# Substitutions in a minibinder against Pithovirus AlkB

The target is the alkylated DNA repair dioxygenase AlkB from Pithoviruses.

Target sequence: MSLLTIPIQTEESRLIVVKEYTNDIYEEVRTLVVDKQPIIYIMGKECRQRRDVGFYSDESKGYKYSGAFMASRPLTPFLKDLLFQVNHSLETNFNGILVNIYRTGEDYLSAHSDNEDSLDKNKKMVAGLSYGATRKFRIRNKETRKIILDVEQEPGTLIVMEGNFQTEFLHEIPVQKKIKEERISLTFRHHLE

Starting binder sequence: FNLERFTKFVIELFKPFSPKRQRQVIKDVREIFKDDPNVSKEELEEMIRTLERAAREINRARQ

Every structure and outcome described here is a computed prediction, and none comes from an experiment.

## D28W

Binder D28, in helix 2, lies against target S2 and L4 and hydrogen-bonds to the backbone of L3 and L4. Replacing it with tryptophan brings a large predicted loss, so the starting design remains the parent. The variant cannot be placed reliably on the target. The bulky ring probably cannot fit where the small carboxylate meets the backbone.

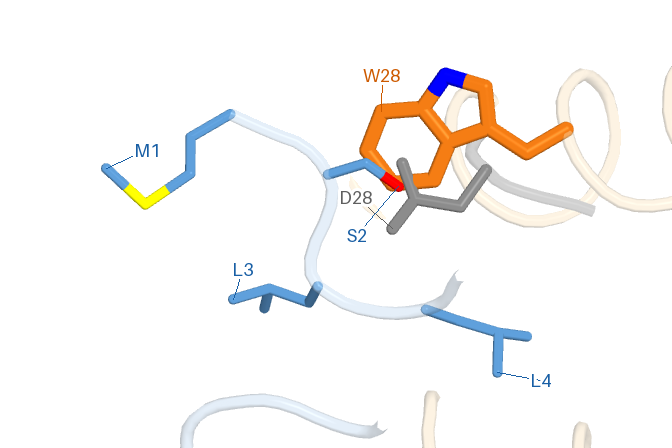
D28W beside target M1, S2, L3 and L4, with the old side chain gray, the new one orange and target residues blue. Each close-up shows one of several predicted models, with close polar atoms joined by dashes; the text counts only contacts that most of the models share.

## R5F and V25E

Binder R5, in helix 1, forms a salt bridge with target E91, while V25, in helix 2, rests on target L3. The pair is predicted to be very damaging. F5 finds no stable partner, and E25 only grazes target L4 and V18. Losing a charge pair and placing a carboxylate near nonpolar side chains could both contribute.

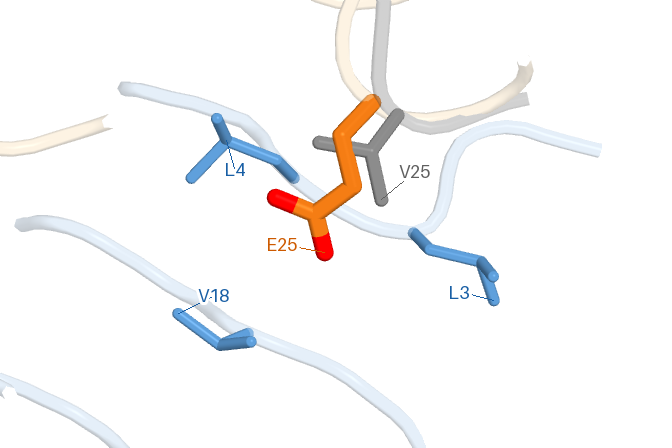
V25E with target L3, L4 and V18.

## I32L

Binder I32, in helix 2, contacts target L4, T5 and I6. Swapping it for its isomer gives a large predicted loss. Leucine reaches the same residues, although binder F9 loses target I16. The contacts hardly explain so large an effect; isoleucine's branching may simply fit better.

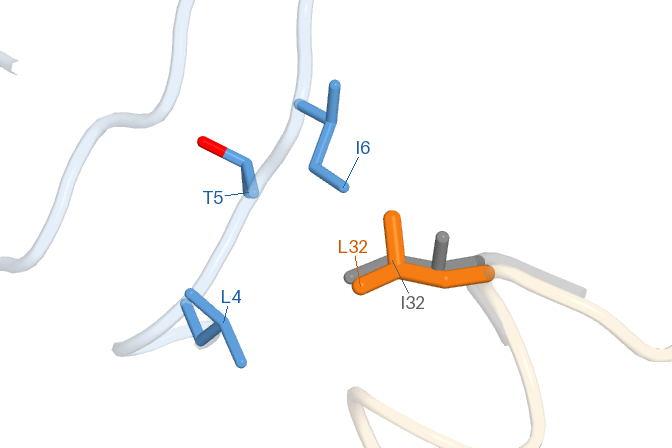
I32L with target L4, T5 and I6.

## R21N and D28T

Binder R21, in helix 2, touches target L3 and holds E20 through a salt bridge and a backbone hydrogen bond. Binder D28 bonds to the backbone of target L3 and L4. Changing both is predicted to be strongly damaging. N21 keeps only target L3, and T28 only target S2. The missing polar bonds are a likely cause, but the two sites cannot be separated.

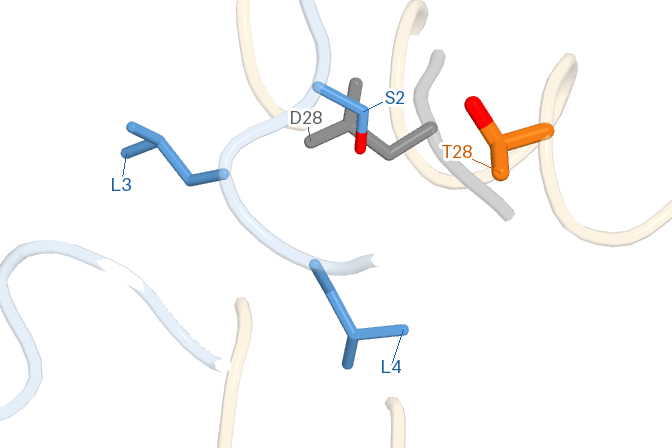
D28T with target S2, L3 and L4.

## F9L

Binder F9, in helix 1, sits against target I16 and L90. Leucine here produces a predicted loss. It retains target L90 but lets go of I16, suggesting that the smaller side chain fills this hydrophobic patch less well.

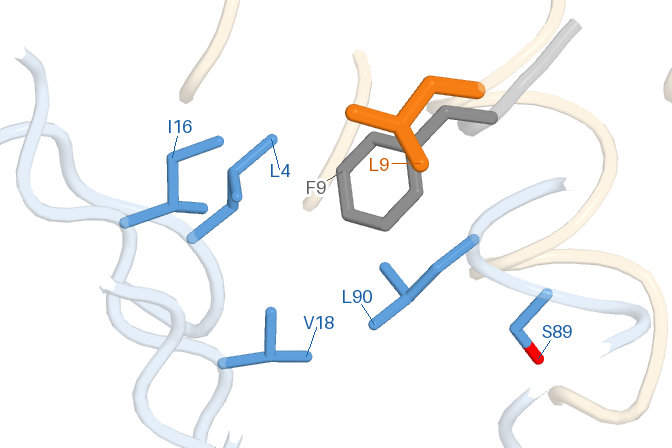
F9L among target L4, I16, V18, S89 and L90.

## L13R and D28S

Binder L13, in helix 1, nestles against target L4, V18 and Y21, and binder D28 holds the target's N-terminal backbone. The double substitution is a large predicted loss. No dependable binding arrangement emerges. Arginine would put charge into a nonpolar patch, and serine may be too short to replace aspartate's bonds; either could be responsible.

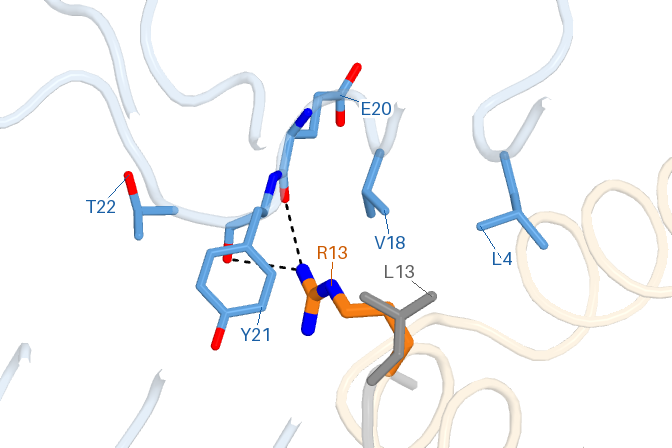
L13R near target L4, V18, E20, Y21 and T22.

## F1Y and F9L

F1, in the binder's opening loop, touches target R14, while binder F9 contacts target I16 and L90. The combination is predicted to be tolerated, with no clear change, and the parent stays. Y1 just brushes target Q9, and L9 again keeps only target L90. Since F9L alone is a predicted loss, F1Y appears to compensate, though the contacts do not show how.

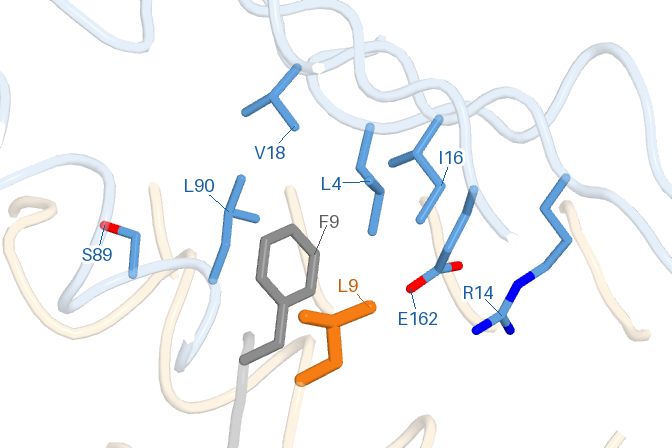
F9L with target residues including R14, I16, V18 and L90.

## I32V

In the parent, I32 spans target L4, T5 and I6. Shortening it to valine is predicted to be very damaging. Of those partners, only I6 remains. Valine keeps isoleucine's branching and leucine keeps its size, yet both fall short, so this site probably needs reach and shape together.

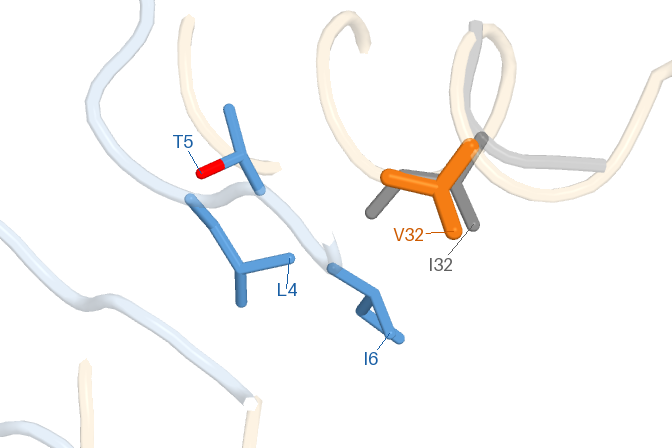
I32V with target L4, T5 and I6.

## V10I and D28N

Binder V10, in helix 1, scarcely reaches target L4, whereas D28 hydrogen-bonds to the backbone of target L3 and L4. A large predicted loss follows these substitutions. Both new residues keep their predecessors' contacts, though binder L13 loses target L4, so the contacts explain little. Neutral asparagine may accept weaker hydrogen bonds, or the larger I10 may disturb helix packing.

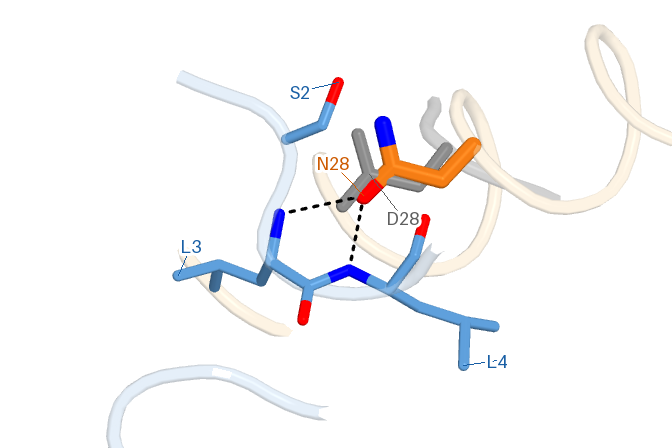
D28N with target S2, L3 and L4.

## K8R and N38K

Binder K8, in helix 1, only skims target E91, and N38, in a binder loop, has no consistent target contact. Together the substitutions yield a predicted gain, and this variant becomes the parent. R8 forms a salt bridge with target E91, and K38 with target E11. Binder R5 adds a hydrogen bond to the backbone of target L90, while F9 trades target I16 for V18 and S89. Better charge pairing is a plausible reason, but neither substitution is tested alone.

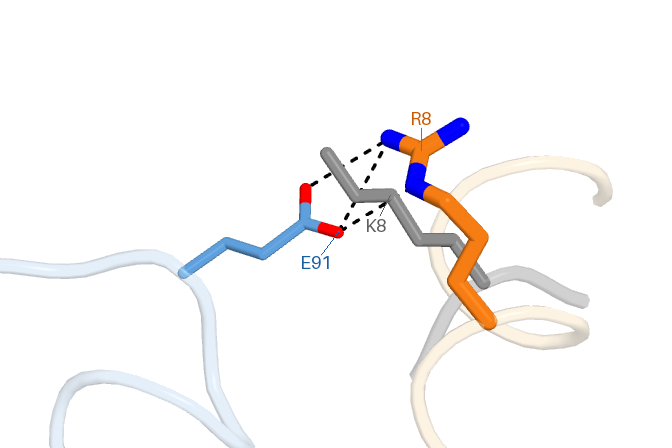
K8R beside target E91.

## F9E

Binder F9 now lies against target V18, S89 and L90. Glutamate is predicted to be severely damaging. E9 gives up those contacts and sits near target E162, while binder R5 loses its bonds to the target backbone. Lost hydrophobic packing and repulsion between carboxylates probably combine.

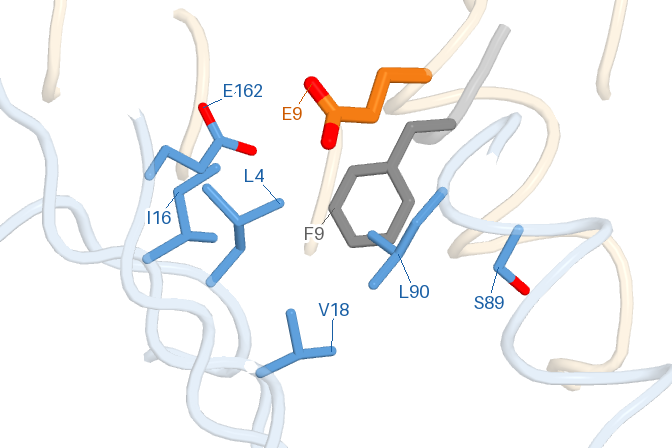
F9E with target residues including V18, S89, L90 and E162.

## R5Y

Binder R5 pairs with the charge of target E91 and hydrogen-bonds to the backbone of L90 and E91. Tyrosine results in a predicted loss. It touches both residues and keeps the bond to target L90, but loses the salt bridge and backbone bond to E91. Packing apparently cannot replace those polar interactions.

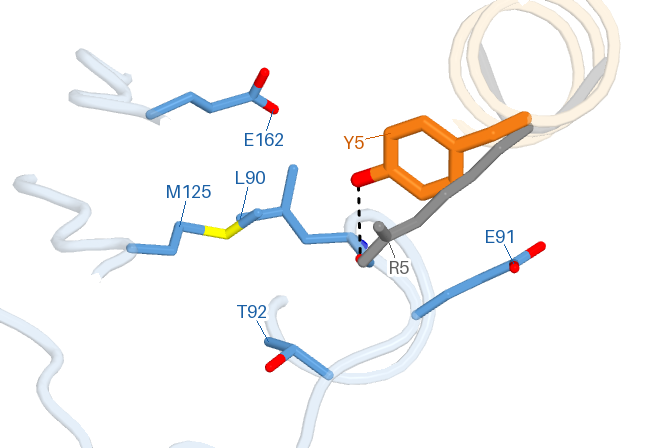
R5Y with target L90, E91, T92, M125 and E162.

## D36S

D36, in a loop of the parent, hydrogen-bonds to target Q9. Serine is predicted to be neutral and is not carried forward. The hydrogen bond disappears, as does the salt bridge from binder K38 to target E11. Both contacts therefore seem dispensable.

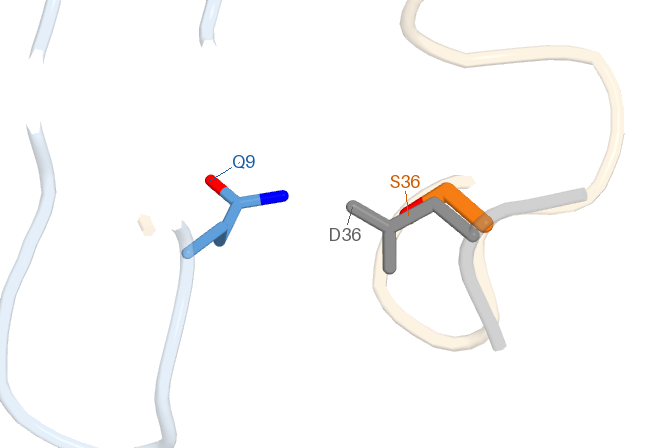
D36S beside target Q9.

## R8K and F9Q

Binder R8 forms a salt bridge with target E91, and F9 covers target V18, S89 and L90. This variant shows a large predicted loss. K8 makes only glancing contact with target E91, and binder R5 loses its own bridge there. Q9 hydrogen-bonds to target E162 but abandons the ring's contacts. That fits a preference for a large hydrophobic residue at position 9, although R8K may share the blame.

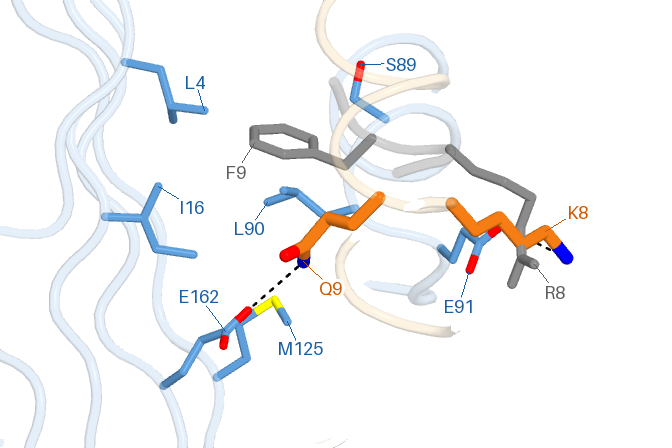
F9Q and R8K with target residues including S89, L90, E91 and E162.

## P16L

Binder P16, at the end of helix 1, has no lasting contact with the target. Leucine is predicted to be advantageous and is kept. L16 settles against target Y21 and Q85, binder L13 regains target Y21, and binder V25 picks up target L4. The longer nonpolar side chain probably extends the buried surface, and removing proline may also steady the helix.

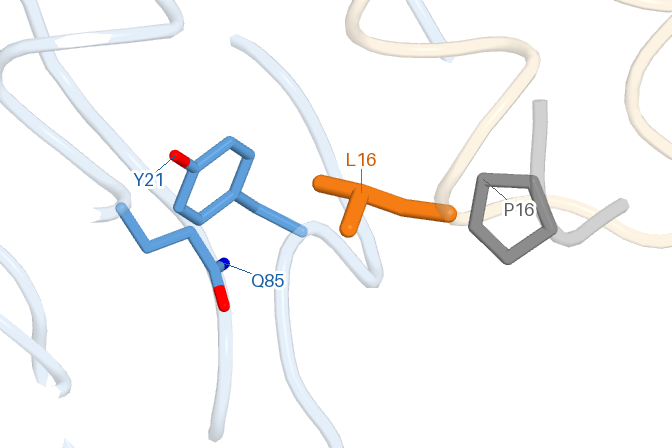
P16L with target Y21 and Q85.

## K8R, P16L and N38K together

The best design carries K8R, P16L and N38K. It is a large predicted gain over the start, with a confidently modelled interface.

Final binder sequence: FNLERFTRFVIELFKLFSPKRQRQVIKDVREIFKDDPKVSKEELEEMIRTLERAAREINRARQ

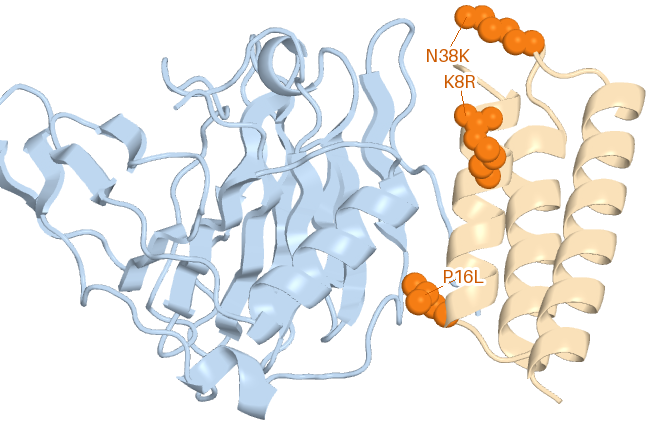
The whole final complex, with the target pale blue, the binder pale orange and side chains that differ from the start as orange spheres.

## What this target wants from a binder

On binder helix 1, the predictions favor hydrophobic side chains: phenylalanine at 9 against target V18 and L90, leucine at 13 against target V18 and Y21, and leucine at 16 against target Y21 and Q85. They also favor arginines at 5 and 8 facing target E91.

On helix 2, they favor a close fit to the target's N-terminal stretch: aspartate at 28 bonding to the backbone of target L3 and L4, and isoleucine at 32 spanning target L4 to I6. Binder V25 adds nonpolar contact, and R21 pairs with target E20. The evidence for positions 8, 13, 21 and 25 is less certain because it comes only from paired substitutions.

The loop contacts at binder positions 36 and 38 look optional. The predictions argue against smaller or polar residues at 9, aromatic replacements at 5, charge at 13 or 25, bulk at 28, and even conservative changes at 32.